Student: Which surface does the binder cover? The target is UPF0235 protein B1H09_00200, from the FCB group: MRVKVSPGSSTTEFHSVMDDGCCKIRLKAPPIDGRANKELVRWLSKQFGVSAAGVQIKSGKSSRRKTVKIVSPSVTPSWYHE

The starting nanobody, numbered sequentially along its chain, is: QVQLQESGGGLVQPGGSLRLSCAASGSIASADIVGWYRQPPGKQREWVATINRDGDIQYADSVKGRFAISRDNAKNTVYLQMNDLKPEDTAVYYCNADFDDGESWGQGTQVTVSS

Predicted complex (target, then binder):
């Protein structure tokens, strides 16, 4: 899945699907790569019912636009469509 | 692409104050997040403060209580009020704005705190 992260929010939440198909996600984390990436992994793991290892940032670790792989999701959140 | 220009840097004594401005060539209100970063001499760029579209503000621990970020959407300007300045605040300060279609950086303004 492709994501655009918006750090510095008061909550971590799905915001919208952008015109190019990226999922915009607001992060309750400062815009520091290590902290923002940890919060993204934490939140997505809960959303898809997987461990942290089941959320893999495949590209864009230092970018606000990222490609993320979800390994063997046990649930699919209502906001996500393949 | 929105362009950003910082101003207000300079030389100041410890304990002094400066106010930085970041003027945008377009609407700053459409940015998801705007903020200030700094690059101390010989170090990597580090985050200082951000304000998001909803008005949520966050600060780096090293500047909490001394710095205040604000935004004037009508003037397309972001401010950083810096009080009680310390020598470790010496850096080039950069404005950043993140839009859906990309992010913009200013060219930077030098702040020097000299004892």
């Amino acid at each position: 899945m492709r994501v655009k992260v918006s750090p510095g929010s008061s909550t971590t939440e799905f915001h919208s699907v952008m015109d190019d198909g990226c999922c915009k996600i607001r992060l309750k984390a400062p815009p520091i790569d290590g902290r923002a990436n940890k919060e993204l992994v934490r939140w997505l793991s809960k959303q898809f019912g997987v461990s942290a290892a089941g959320v893999q940032i495949k590209s864009g670790k230092s970018s606000r636009r990222k490609t993320v792989k979800i390994v063997s999701p046990s649930v699919t959140p209502s906001w996500y469509h393949e | 692409q929105v362009q950003l220009q910082e101003s207000g840097g300079g030389l100041v004594q410890p304990g002094g104050s400066l106010r930085l401005s970041c003027a945008a060539s377009g609407s700053i209100a459409s940015a998801d997040i705007v903020g200030w970063y700094r690059q101390p001499p010989g170090k990597q760029r580090e985050w200082v403060a951000t304000i998001n579209r909803d008005g949520d503000i966050q600060y780096a621990d090293s500047v909490k209580g001394r710095f205040a970020i604000s935004r004037d959407n009508a003037k397309n300007t972001v401010y950083l009020q810096m009080n009680d300045l310390k020598p470790e605040d010496t850096a080039v300060y950069y404005c950043n704005a993140d839009f859906d279609d990309g992010e913009s950086w200013g060219q930077g303004t030098q702040v020097t705190v000299s004892s």

Tutor: It covers strands bearing the target's Lys4, Lys24 and Arg26, plus loops containing Gly8 to Ser10, Ala29 to Ile32, and Arg64. Every structure and binding effect we discuss is computed, not measured.

Student: What does Asn96 to Ser do in the binder's CDR3?

Tutor: It scores below the starting design, our reference. Asn96 only grazes the target's Arg64, yet with serine no reliable pose emerges.

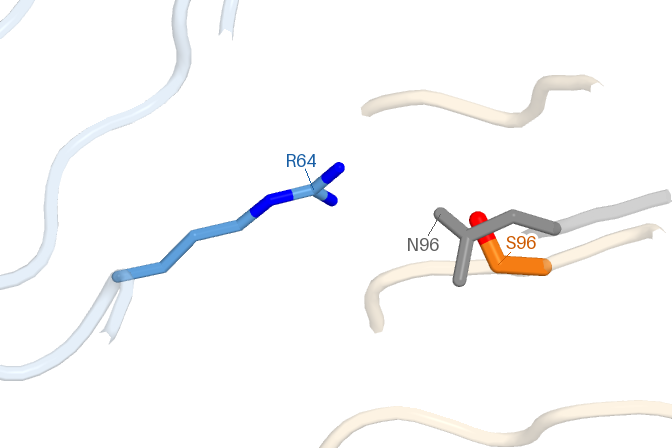
Asn96 to Ser near Arg64, with the old side chain gray, the new one orange and target residues blue. Only one of the repeated predictions is pictured each time, with dashes for its possible hydrogen bonds; only those that persist from model to model count as bonds in the text.

Student: And Asn96 to Gly?

Tutor: Computed binding goes down, and the pose is again uncertain. So slight a contact explains little; perhaps asparagine supports the shape of CDR3.

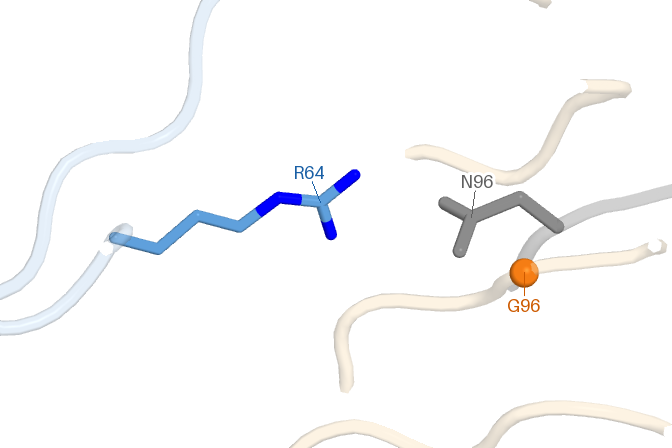
Asn96 to Gly near the target's Arg64.

Student: How about Ile33 to Gln in CDR1 with Asp54 to Leu in CDR2?

Tutor: The pair is computed to be unfavorable. Ile33 brushes the target's Pro7, Gly8 and Arg64, and Asp54 forms a salt bridge with its Arg26. The variant cannot be placed confidently, and either substitution could be responsible.

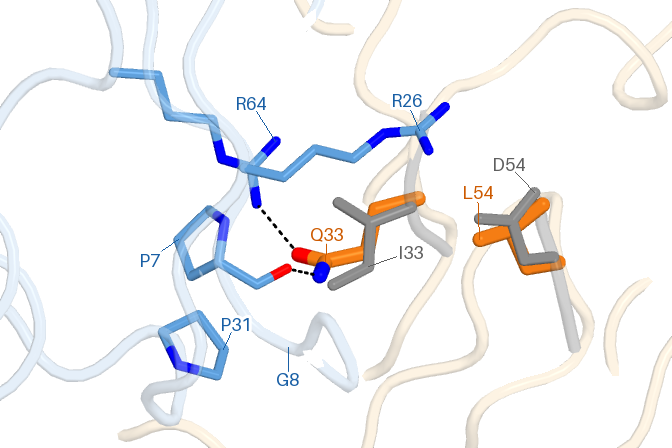
Ile33 to Gln and Asp54 to Leu, with the target's Pro7, Gly8, Arg26, Pro31 and Arg64.

Student: What about Asp54 to Glu?

Tutor: It scores level with the reference, which stays. Glutamate keeps the salt bridge to Arg26, so the extra length seems to add nothing.

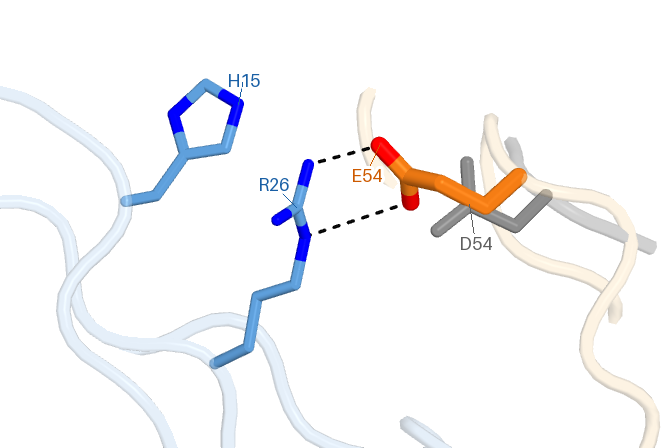
Asp54 to Glu beside the target's His15 and Arg26.

Student: And Asp54 to Leu with Gln58 to Met, both in CDR2?

Tutor: This is a far better predicted binder and becomes the reference. Leu54 trades the salt bridge for packing against Arg26. Gln58 rested on the target's Gly8, while Met58 also reaches Ala29 and Pro30, and the binder's Asp56 now lies against Ser9. A flexible, nonpolar side chain plausibly suits those small loop residues, though the credit belongs to the pair.

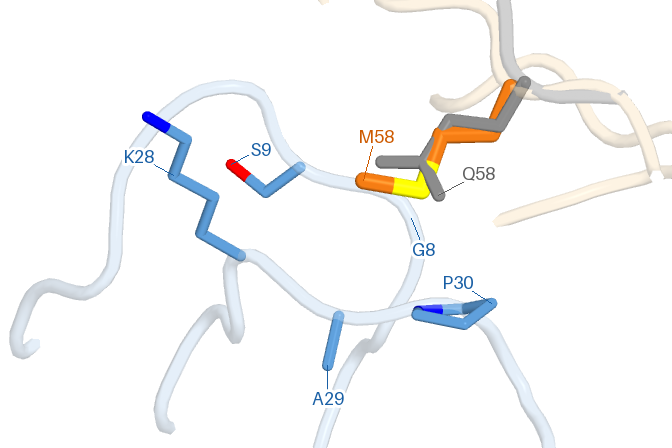
Gln58 to Met among the target's Gly8, Ser9, Lys28, Ala29 and Pro30.

Student: What happens with Asp98 to Tyr in CDR3?

Tutor: Computed binding goes down sharply. Asp98 forms salt bridges with the target's Lys4 and Arg64, whereas tyrosine merely leans on Arg64. The binder's Asp100 gains a backbone hydrogen bond to Lys4, apparently too little to replace the charge pairing.

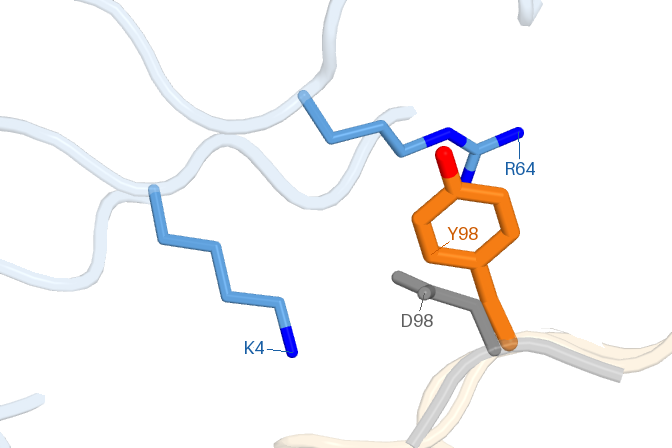
Asp98 to Tyr beside the target's Lys4 and Arg64.

Student: And Leu54 to Lys with Asp56 to Leu?

Tutor: That scores far below the reference, with no dependable pose. Asp56 nestles against the target's Ser9 and Ser10 and hydrogen bonds to Ser10, which a leucine side chain cannot do. Lysine would also bring positive charge toward Arg26. Either could hurt.

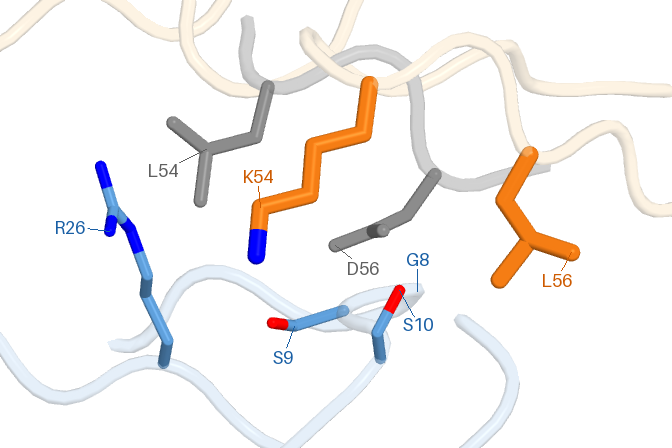
Asp56 to Leu and Leu54 to Lys, with the target's Gly8, Ser9, Ser10 and Arg26.

Student: What of Asn96 to Arg with Glu103 to Leu, in CDR3?

Tutor: It is a poorer predicted binder. Both original residues touch Arg64 only lightly in this reference. Arg96 puts a like charge beside it, and Leu103 finds no lasting contact. The binder's Asp32 gains a hydrogen bond to Ser6, but Asp98 loses its salt bridge to Lys4. Making CDR3 more positive probably suits this basic patch badly.

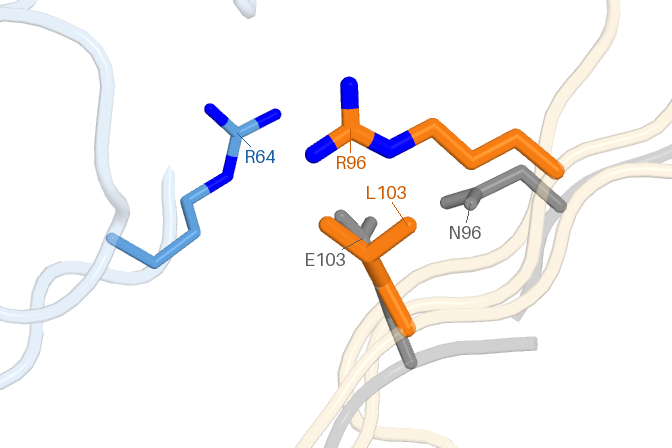
Asn96 to Arg and Glu103 to Leu near the target's Arg64.

Student: How does Leu54 to Asp with Met58 to His fare?

Tutor: It is computed to be strongly unfavorable. No trustworthy pose remains to show the packing on Arg26 or on Gly8, Ala29 and Pro30. Since the starting design does find a pose with Asp54 and differs only at position 58, the rigid, polar histidine ring is the likelier problem.

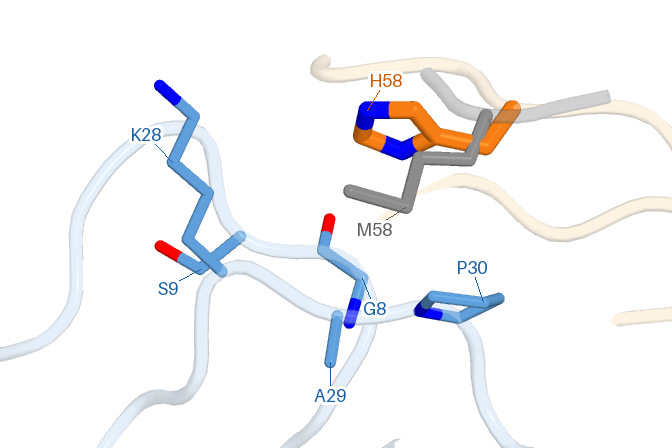
Met58 to His among the target's Gly8, Ser9, Lys28, Ala29 and Pro30.

Student: And Asn52 to Ser with Asp56 to Gln, in CDR2?

Tutor: Computed binding goes down steeply. Asn52 skims the target's Gly8 and Ser9, while Asp56 holds Ser10 through hydrogen bonds. The variant's placement is uncertain. That loop may need short, precisely placed polar groups, but the two effects cannot be separated.

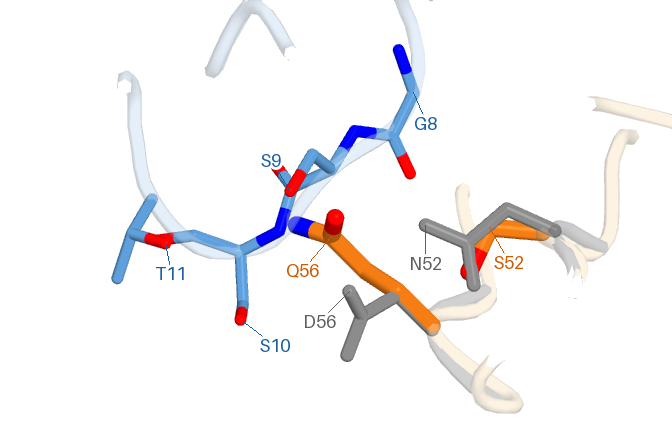
Asp56 to Gln and Asn52 to Ser, laid onto the earlier design's pose, with the target's Gly8, Ser9, Ser10 and Thr11.

Student: What about Thr50 to Trp in CDR2 with Asp100 to Glu in CDR3?

Tutor: The variant scores far below the reference and has no convincing pose. Thr50 just reaches the target's Gly8 and Pro31, where tryptophan may be too bulky. Asp100 pairs with Lys4 and Lys24, rests on Met18 and makes a backbone hydrogen bond to Arg65, an arrangement that a longer acid might upset.

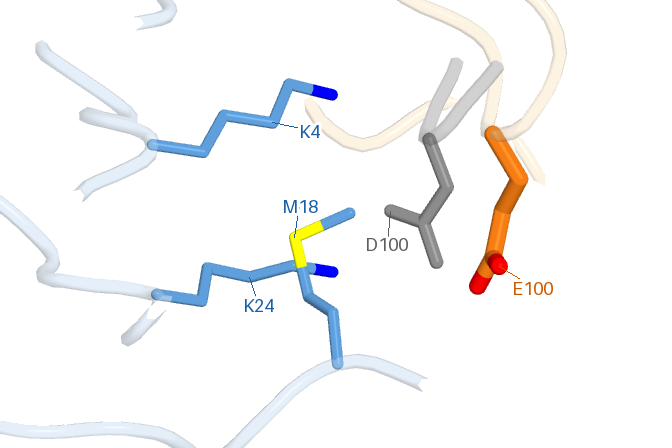
Asp100 to Glu, laid onto the earlier design's pose, with the target's Lys4, Met18 and Lys24.

Student: And Arg53 to Asp in CDR2?

Tutor: It is computed to be favorable and becomes the reference. Arg53 sits near the target's Lys24, like charge against like, whereas Asp53 forms a salt bridge with Arg26. Reversing the charge seems to swap repulsion for attraction, and Arg26 now has an acidic partner alongside Leu54.

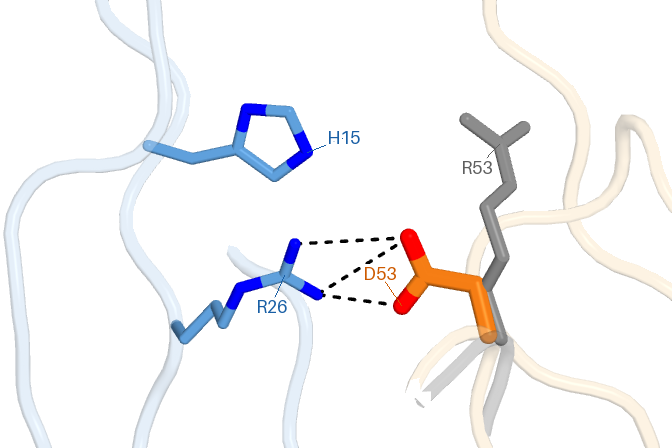
Arg53 to Asp beside the target's His15 and Arg26.

Student: What does Ile33 to Tyr do in CDR1?

Tutor: Computed binding goes down. Where isoleucine makes only glancing contact, tyrosine packs against the target's Pro31 and Arg64 and hydrogen bonds to Arg64. The binder's Thr50 also settles on Pro31, and Asn96 hydrogen bonds to Arg64. These added contacts do not explain the decline.

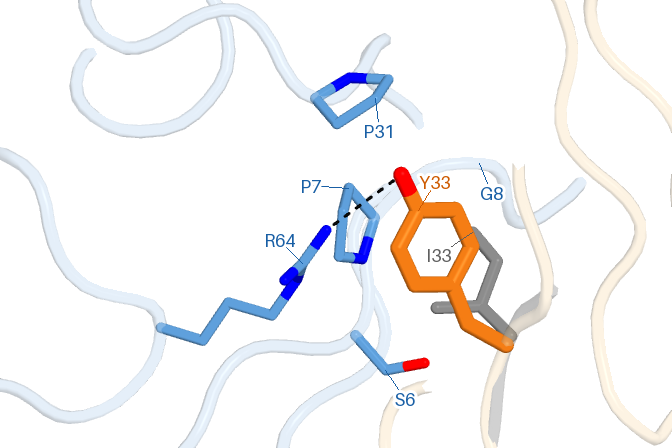
Ile33 to Tyr among the target's Ser6, Pro7, Gly8, Pro31 and Arg64.

Student: How about Asp32 to Glu in CDR1 with Asn52 to Gly?

Tutor: That is a much poorer predicted binder, and its pose is unresolved. Asp32 forms salt bridges with Lys4 and Lys24 and lies against Lys24, while Asn52 brushes Gly8, Ser9 and Arg26. The longer acid might misplace the charge, or glycine might loosen CDR2.

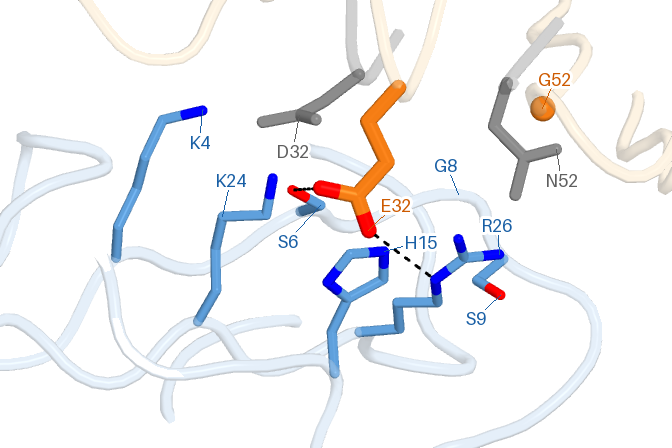
Asp32 to Glu and Asn52 to Gly, with the target's Lys4, Ser6, Gly8, Ser9, Lys24 and Arg26.

Student: And Asn52 to Lys with Phe99 to Tyr in CDR3?

Tutor: Together they score far below the reference. Tyr99 keeps phenylalanine's backbone hydrogen bond to Lys4. Lys52 goes beyond asparagine's light touch, hydrogen bonding to Ser6 and the Pro7 backbone and packing on Gly8 and Ser9, but it brings positive charge near Arg26. Although the binder's Asp32 and Asp100 gain hydrogen bonds, Asp32 loses its Lys4 salt bridge, Leu54 its packing on Arg26, and Asp56 its packing on Ser9. I suspect the lysine, though it is never tried alone.

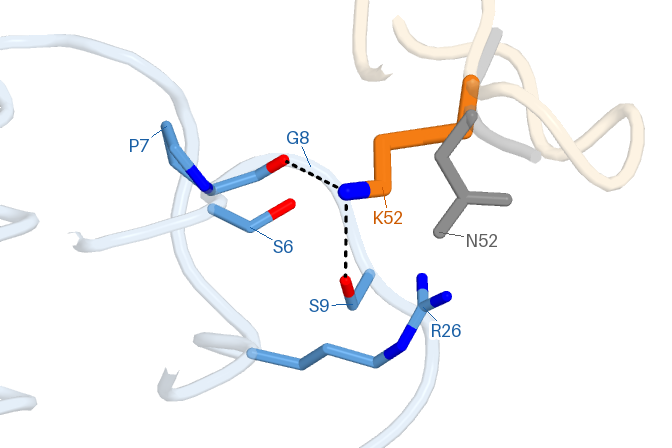
Asn52 to Lys among the target's Ser6, Pro7, Gly8, Ser9 and Arg26.

Student: What about Asp98 to Leu?

Tutor: It is computed to be very unfavorable. Leucine packs against Lys4 and Arg64 but cannot form aspartate's salt bridges. Asp100 gains a backbone hydrogen bond to Lys4, while Asp32 no longer packs on Lys24. As with tyrosine, the missing negative charge is the likely cause.

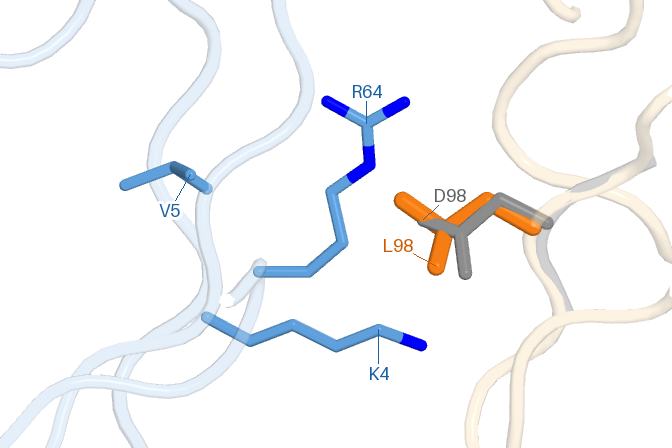
Asp98 to Leu beside the target's Lys4, Val5 and Arg64.

Student: Which design comes out best?

Tutor: The one carrying Arg53 to Asp, Asp54 to Leu and Gln58 to Met. It is a far better predicted binder than the start, with moderate confidence in its modelled interface: QVQLQESGGGLVQPGGSLRLSCAASGSIASADIVGWYRQPPGKQREWVATINDLGDIMYADSVKGRFAISRDNAKNTVYLQMNDLKPEDTAVYYCNADFDDGESWGQGTQVTVSS

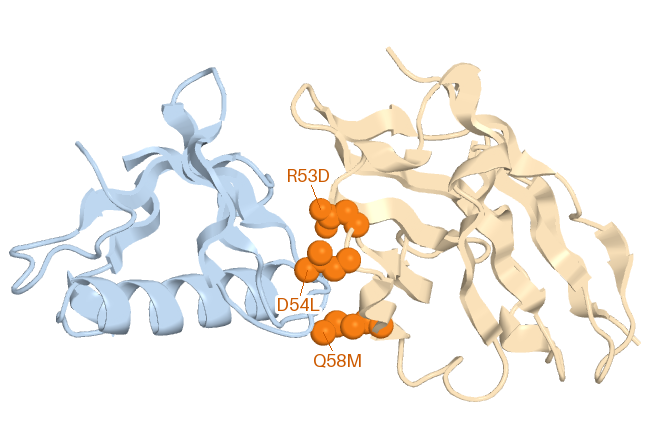
The final complex, with the target pale blue, the binder pale orange and side chains that differ from the start as orange spheres.

Student: So what does this target want from a binder?

Tutor: The predictions favor acids facing its basic residues: the binder's Asp32 and Asp100 at Lys24, Asp53 at Arg26, and Asp98 at Lys4 and Arg64, with single substitutions supporting positions 53 and 98. They favor nonpolar Leu54 and Met58 together, against Arg26 and the Gly8, Ala29 and Pro30 patch, and keeping polar Asp56 at Ser10. The binder's Tyr37 and Glu103 also engage Arg64, and its Trp47, never varied, covers Pro30 to Ile32.

They argue against positive charge near Lys24, Arg26 or Arg64, against neutralizing Asp98, and against shrinking Asn96. Extra contacts alone, as with Tyr33, do not ensure better predicted binding.